The starting design was a 124-residue nanobody (VHH) for which no reliable binding position could be predicted on its target, a peptidoglycan-binding lysin domain protein from Bacillota. All structures and binding effects described here were computed, and none was measured.

The target sequence, possibly a single domain of the protein, was: MSMLSFRKFPFKHSVPCPSGIYWEVSPGDTLYLIAKKLNIPLKKLLAANPDVDPRNLQIGSKICIPKVD

The starting nanobody was: QVQLQESGGGLVQAGGSLRLSCATSTHISSIKAMAWFRQAPGKEREFVAVLYVEDDVTDYANSVKNRFTISRDNAKNTVYLQMNSLKPEDTAVYYCAANKNDRNHFRAGNYDNWGQGTQVTVSS

Predicted complex (target, then binder):
Amino acid sequence: MSMLSFRKFPFKHSVPCPSGIYWEVSPGDTLYLIAKKLNIPLKKLLAANPDVDPRNLQIGSKICIPKVD
Amino acid sequence: QVQLQESGGGLVQAGGSLRLSCATSTHISSIKAMAWFRQAPGKEREFVAVLYVEDDVTDYANSVKNRFTISRDNAKNTVYLQMNSLKPEDTAVYYCAANKNDRNHFRAGNYDNWGQGTQVTVSS
Repeated sequence: MSMLSFRKFPFKHSVPCPSGIYWEVSPGDTLYLIAKKLNIPLKKLLAANPDVDPRNLQIGSKICIPKVD
Repeated sequence: QVQLQESGGGLVQAGGSLRLSCATSTHISSIKAMAWFRQAPGKEREFVAVLYVEDDVTDYANSVKNRFTISRDNAKNTVYLQMNSLKPEDTAVYYCAANKNDRNHFRAGNYDNWGQGTQVTVSS
């Protein structure tokens, strides 16, 4: 193991969630269902999470909840 | 209850294109999601594409992404599947499906309304 191998997550291109509010993915969640539960436009939820694959949500991962107004 | 009728299937050579149509008995705005599934002989029905009606958002199976496009014409109460760059493995009966409820729309078992299907055959 090299001394330069301390990274556990690639985060060079991570954008912080502006609201600071996250939804933790549970079994059965889809971005569509999360958006409906939170009463937010699906397009806004997708735009806030550009690196998330809607077809492959990882249980326990975090979805940035955008500010709506 | 939504009645669905597919059309536009047929025989096409590999690399060709087809456009499938799905006519609905109700206004599309009353539907939460419209989807296409397909079933090849001896296989289970598999997800192809979904259109979330209110949001006008689409998603696709990886095997068809960038080749197939789902779209709609509200005035005609019709949803389309444009299929480009067709391959022999796209050969299947294609089914249109509709949900009036919020559900996981990637699973065939979550759809209440189905068309009769239209055959697409892609020759090599």

Residues were numbered sequentially along each chain rather than by an antibody scheme. Each candidate was made from, and compared with, the best design so far, called the baseline.

The first candidate carried N104→P in the binder's CDR3 loop, where the asparagine's contacts were unknown. The mutation was predicted to destabilize the complex and was not kept. The binder still had no definite placement, so contacts could not explain the result, although proline may have restricted the loop's backbone unfavorably.

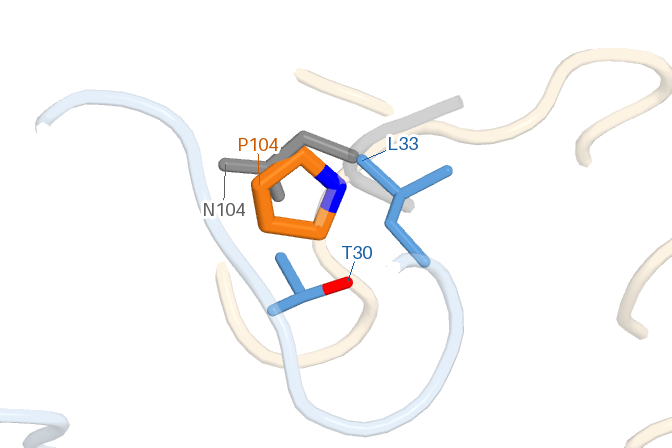
The N104→P site is shown near target T30 and L33, with the old side chain gray, the new one orange and target residues blue. Throughout, dashed lines are the polar contacts of just the one model drawn; some don't hold up in repeat predictions, and the text doesn't count them.

The next candidate combined D56→Y in CDR2 with H105→L in CDR3, again at positions without assignable contacts. Together they were predicted to destabilize the complex, leaving the starting design as the baseline. The pose remained uncertain, and the effects of the two more hydrophobic side chains could not be separated.

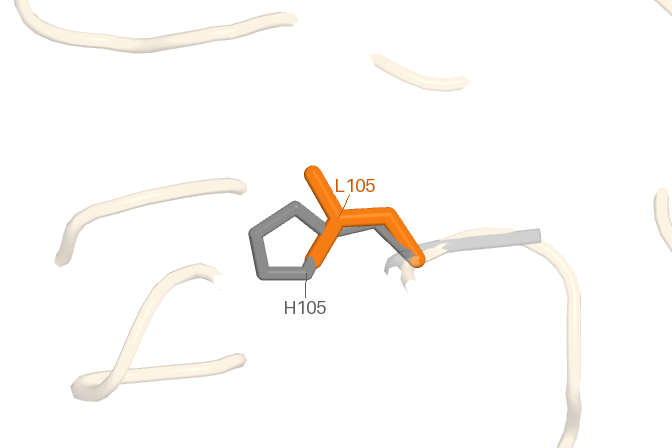
The H105→L site is shown with the old binder laid onto the new pose and no target residue close enough to draw.

I31→F in CDR1 was then paired with R103→A in CDR3; neither original residue had known partners. This pair was predicted to stabilize the complex and became the baseline. A credible pose emerged, in which binder F31 made no consistent contact and A103 only grazed target Y32 and L33. Removing a long, charged side chain may have let CDR3 settle against that helix, but an indirect contribution from F31 could not be excluded.

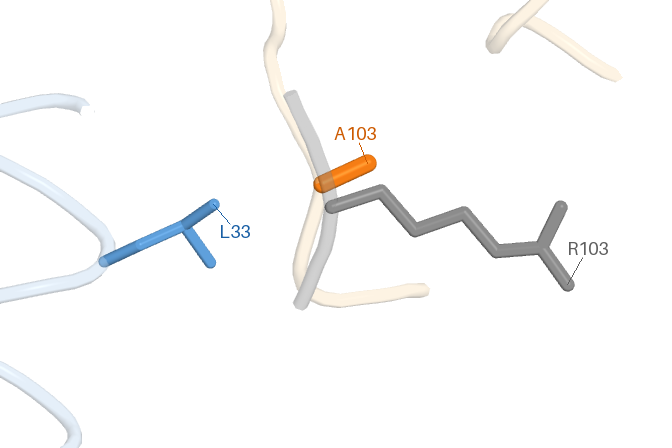
The R103→A site is shown beside target L33.

D59→Y replaced a CDR2 aspartate that rested against target P54. The candidate was predicted to destabilize the complex strongly and was discarded. It could no longer be placed with confidence, perhaps because a tyrosine ring needed more room than this target loop allowed.

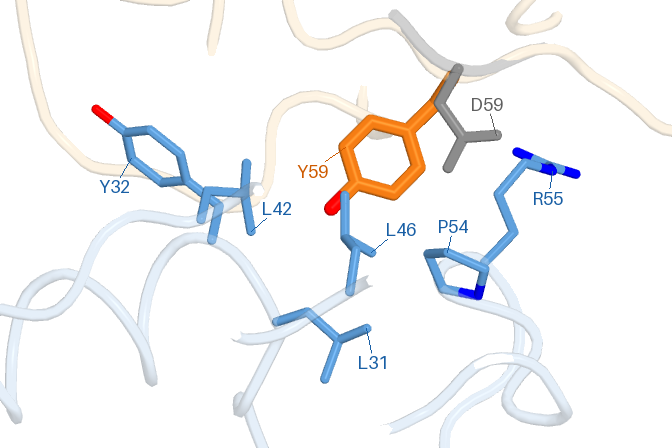
D59→Y is laid onto the earlier pose among target L31, Y32, L42, L46, P54 and R55.

Y52→F removed the hydroxyl from a CDR2 tyrosine that lay against target Y32 and L42. A large destabilization was predicted, and the tyrosine stayed. No dependable pose remained even though the ring was preserved. The hydroxyl therefore seemed important, but the modelled contacts with the target did not reveal why.

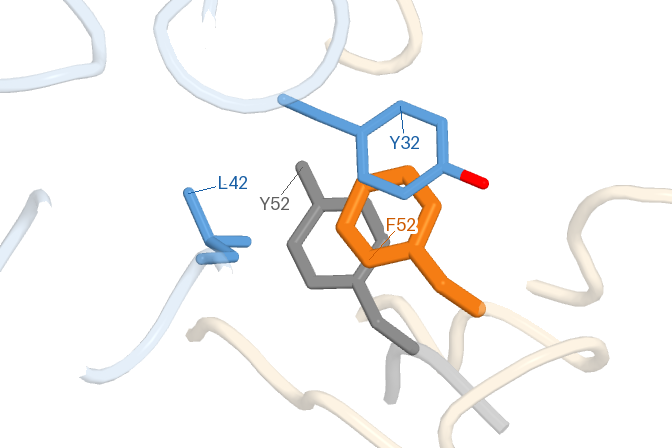
The Y52→F site is shown with target Y32 and L42.

Another candidate joined D59→Y to D102→M. In the baseline, binder D59 touched target P54, while D102 in CDR3 hydrogen-bonded to target Y32 and packed against both Y32 and K36. The combination was predicted to destabilize the complex severely and was dropped. Its placement was unresolved, but D59→Y alone had already had that effect, so little could be inferred about the methionine.

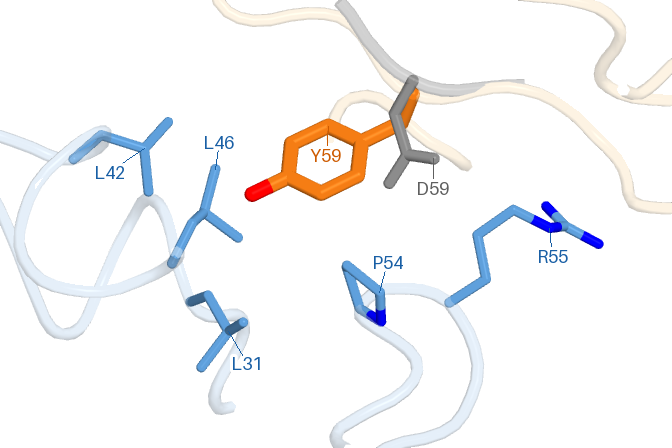
D59→Y is overlaid on the earlier pose near target L31, L42, L46, P54 and R55.

N104→G removed the CDR3 side chain that now leaned on target T30. This was predicted to destabilize the complex greatly, so the asparagine was retained. The binder lost its defined position, possibly through lost packing and a more flexible loop. Taken with the earlier proline, the result suggested that this site tolerated neither extreme of backbone freedom.

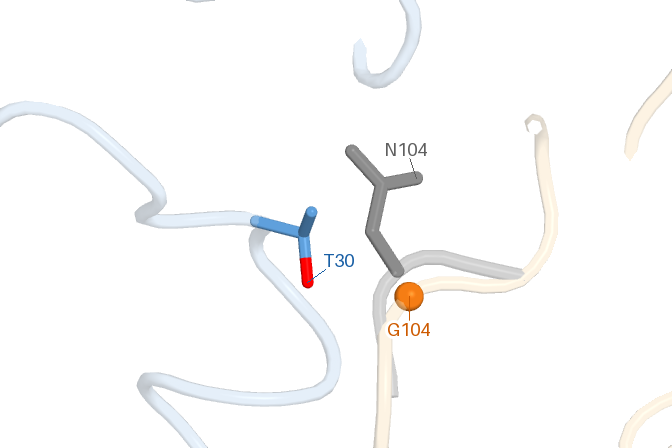
N104→G is laid onto the earlier pose beside target T30.

D102→E lengthened the acidic residue that hydrogen-bonded to target Y32 and touched target K36. It was predicted to destabilize the complex markedly and was rejected. No convincing pose was found. Because the charge was unchanged, the likely difficulty was geometric, with the extra methylene carrying the carboxylate beyond its hydrogen-bonding position.

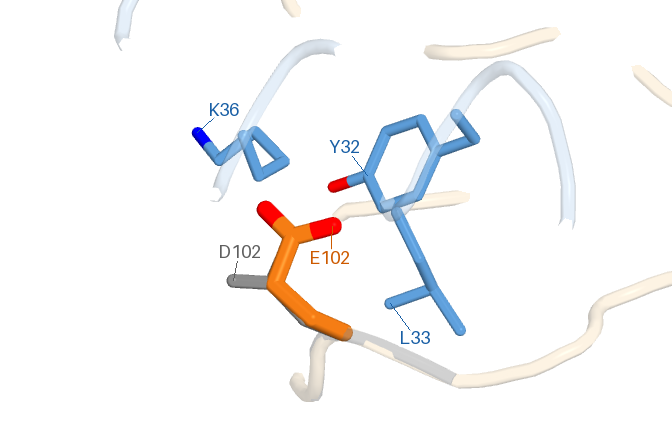
D102→E is laid onto the earlier pose with target Y32, L33 and K36.

R107→D reversed the charge of a CDR3 residue that had no persistent contact with the target. The mutation was predicted to stabilize the complex and was carried forward. The aspartate likewise made no lasting contact, but elsewhere binder D55 gained a salt bridge to target K36, and binder K32 no longer lay close to that like-charged lysine. The benefit thus appeared indirect, perhaps arising from a shift in the loops or a more suitable overall charge.

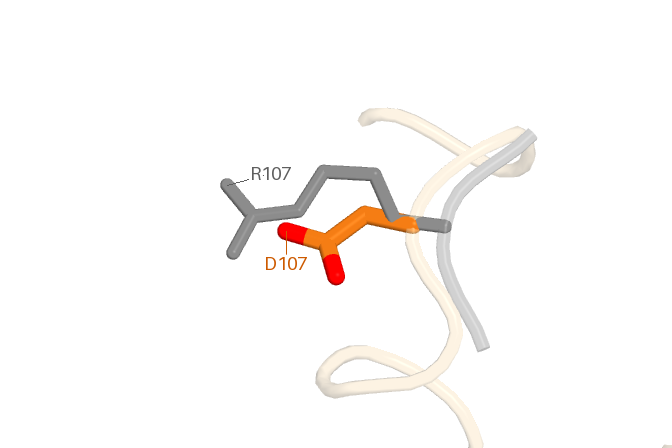
The R107→D site is shown with no target residue near enough to draw.

A103→L enlarged a CDR3 residue that lightly brushed target T30, Y32 and L33. The candidate was predicted to destabilize the complex, and alanine was kept. Leucine made only glancing contact with target Y32 and L33 and none with T30. Its bulk brought no firmer packing, suggesting that a small residue suited this position.

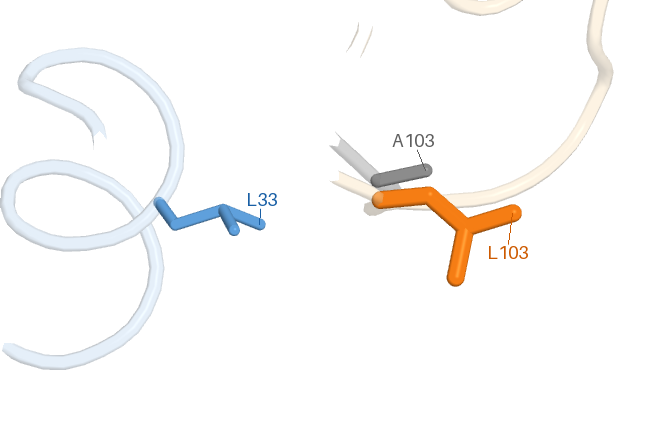
The A103→L site is shown next to target L33.

D102→S put a small, neutral side chain in place of the aspartate that packed against and hydrogen-bonded to target Y32. Destabilization was predicted, and the baseline stood. Serine preserved both interactions, which may explain why its penalty was milder than that of glutamate. The remaining loss could have reflected the missing negative charge near target K36.

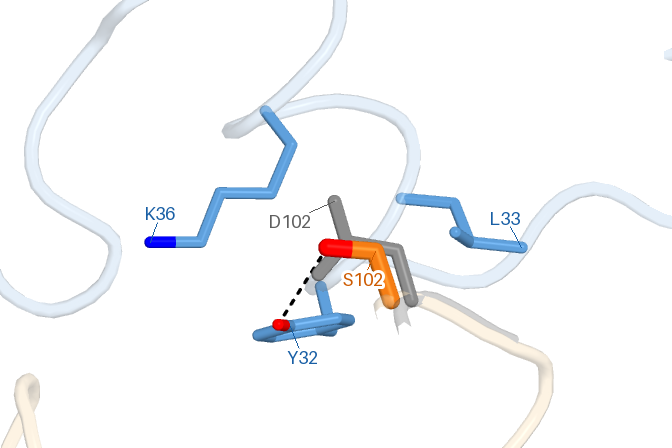
The D102→S site is shown with target Y32, L33 and K36.

D55→W and D102→L were introduced together. Binder D55 in CDR2 had formed a salt bridge with target K36 and touched L42, while binder D102 had hydrogen-bonded to target Y32. The pair was predicted to destabilize the complex sharply and was set aside. The pose became indeterminate. Neither hydrophobic replacement could reproduce a carboxylate's interactions, although their shares of the loss were unknown.

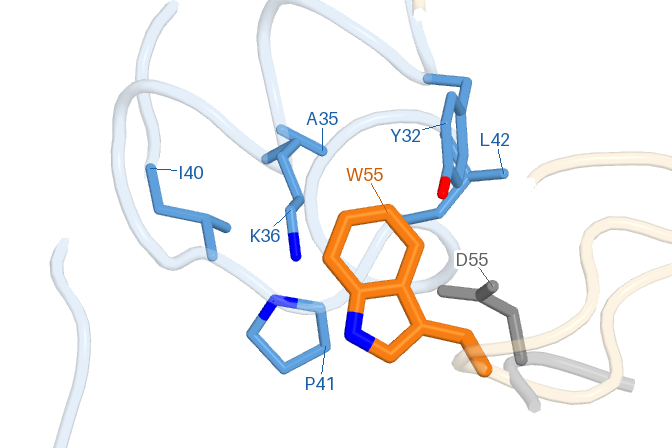
The D55→W site is shown among target Y32, A35, K36, I40, P41 and L42.

D55→R changed only the CDR2 aspartate that paired with target K36 and lay against L42. It was predicted to destabilize the complex strongly and was not adopted. The binder had no trustworthy placement, plausibly because attraction to the target lysine had been exchanged for repulsion and added bulk.

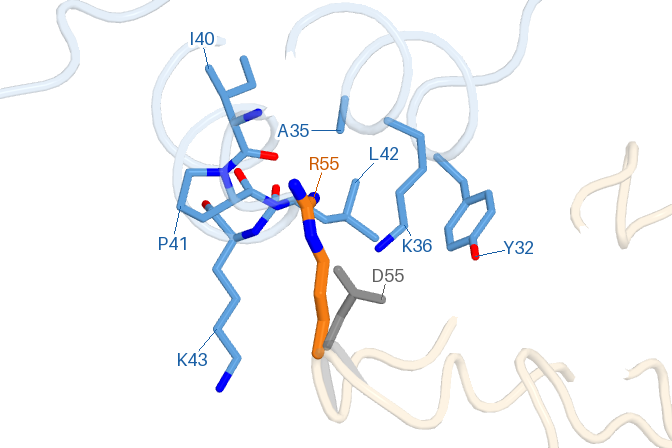
D55→R is laid onto the earlier pose near target residues including Y32, K36, L42 and K43.

F106→D replaced a CDR3 ring that rested on target P54 and R55. The mutation was predicted to destabilize the complex, so phenylalanine remained. The aspartate formed a salt bridge with target R55 but gave up the packing. Charged groups are costly to remove from water, and the new ion pair apparently did not repay the loss of a broad nonpolar surface.

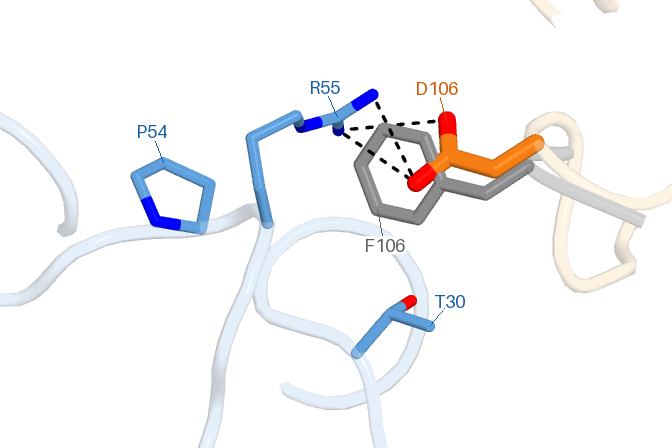
The F106→D site is shown with target T30, P54 and R55.

H105→F altered the neighboring CDR3 histidine, which lay against target Y32. This candidate was predicted to stabilize the complex and became the baseline. Phenylalanine touched the same tyrosine, so the gain probably came from a larger, less polar ring fitting the existing contact better. Leucine had appeared here in an unfavorable candidate, but alongside D56→Y and before a pose was established, which prevented a direct comparison.

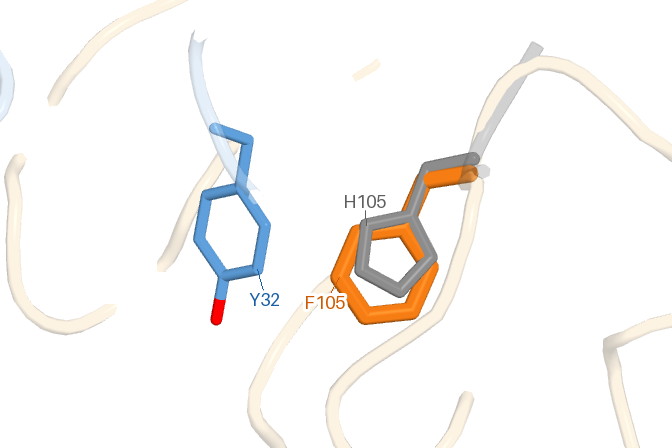
The H105→F site is shown beside target Y32.

V57→G removed a CDR2 side chain nestled against target L42 and K43. The change was predicted to destabilize the complex greatly, and valine was retained. Glycine made no sustained contact. Binder D55 lost its salt bridge to target K36 and its packing on L42, gaining a backbone hydrogen bond to target K43 instead. Binder D102 now touched target K36, but binder K32 again approached that positive charge. Valine therefore seemed both to cover a hydrophobic patch and to hold CDR2 in register.

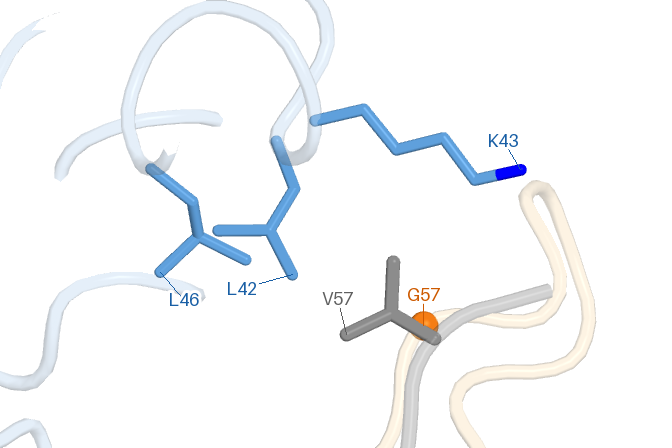
The V57→G site is shown with target L42, K43 and L46.

D102→E was combined with F106→V, changing the residue hydrogen-bonded to target Y32 and the ring that now spanned target T30, P54 and R55. The candidate was predicted to destabilize the complex severely and was discarded. No secure pose survived. Glutamate alone had behaved similarly on an earlier baseline, so the effect of valine could not be isolated.

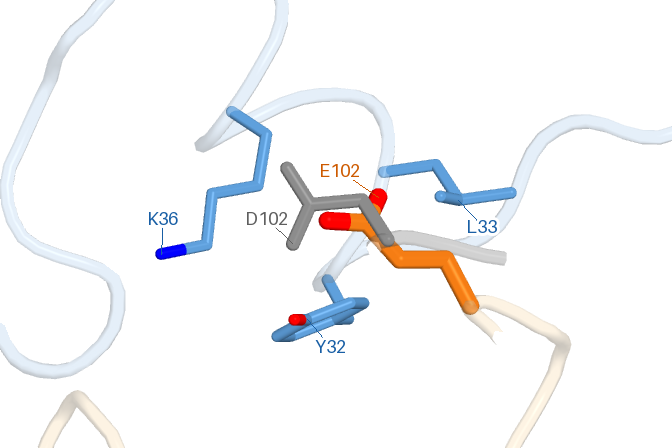
The D102→E site is shown near target Y32, L33 and K36.

The best design overall carried I31→F, R103→A, H105→F and R107→D. Together these mutations were predicted to stabilize the complex greatly relative to the start, although the modelled interface was only moderately certain.

Its sequence was: QVQLQESGGGLVQAGGSLRLSCATSTHISSFKAMAWFRQAPGKEREFVAVLYVEDDVTDYANSVKNRFTISRDNAKNTVYLQMNSLKPEDTAVYYCAANKNDANFFDAGNYDNWGQGTQVTVSS

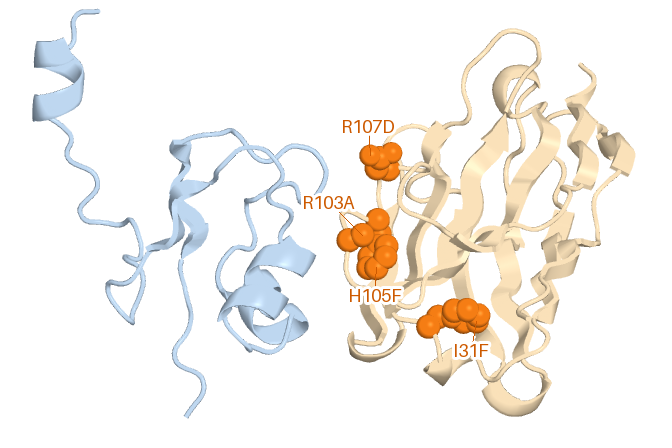
The whole final complex is shown with the target pale blue, the binder pale orange and side chains differing from the start as orange spheres.

The predictions favored a binder that covered the target's helical residues Y32 and L42 with aromatic or nonpolar side chains while offering negative charge to its K36. In CDR2, this meant tyrosine at 52, hydroxyl included, valine at 57 against target L42 and K43, and the acids E54 and D55 in salt bridges with target K36, although E54 was never varied. In CDR3, a short, hydrogen-bonding aspartate at 102 and phenylalanine at 105 engaged target Y32, with a small residue preferred at 103. The target's loops were met by binder N104 at T30, binder D59 at P54, the untested framework residue F47 at R55, and binder F106 across that whole surface. Outside the contact area, aspartate was favored over arginine at binder position 107.

The predictions argued against a large positive residue at binder position 55, added bulk at 59 or 103, a longer side chain at 102, glycine at 57, glycine or proline at 104, and trading the ring at 106 for a salt bridge.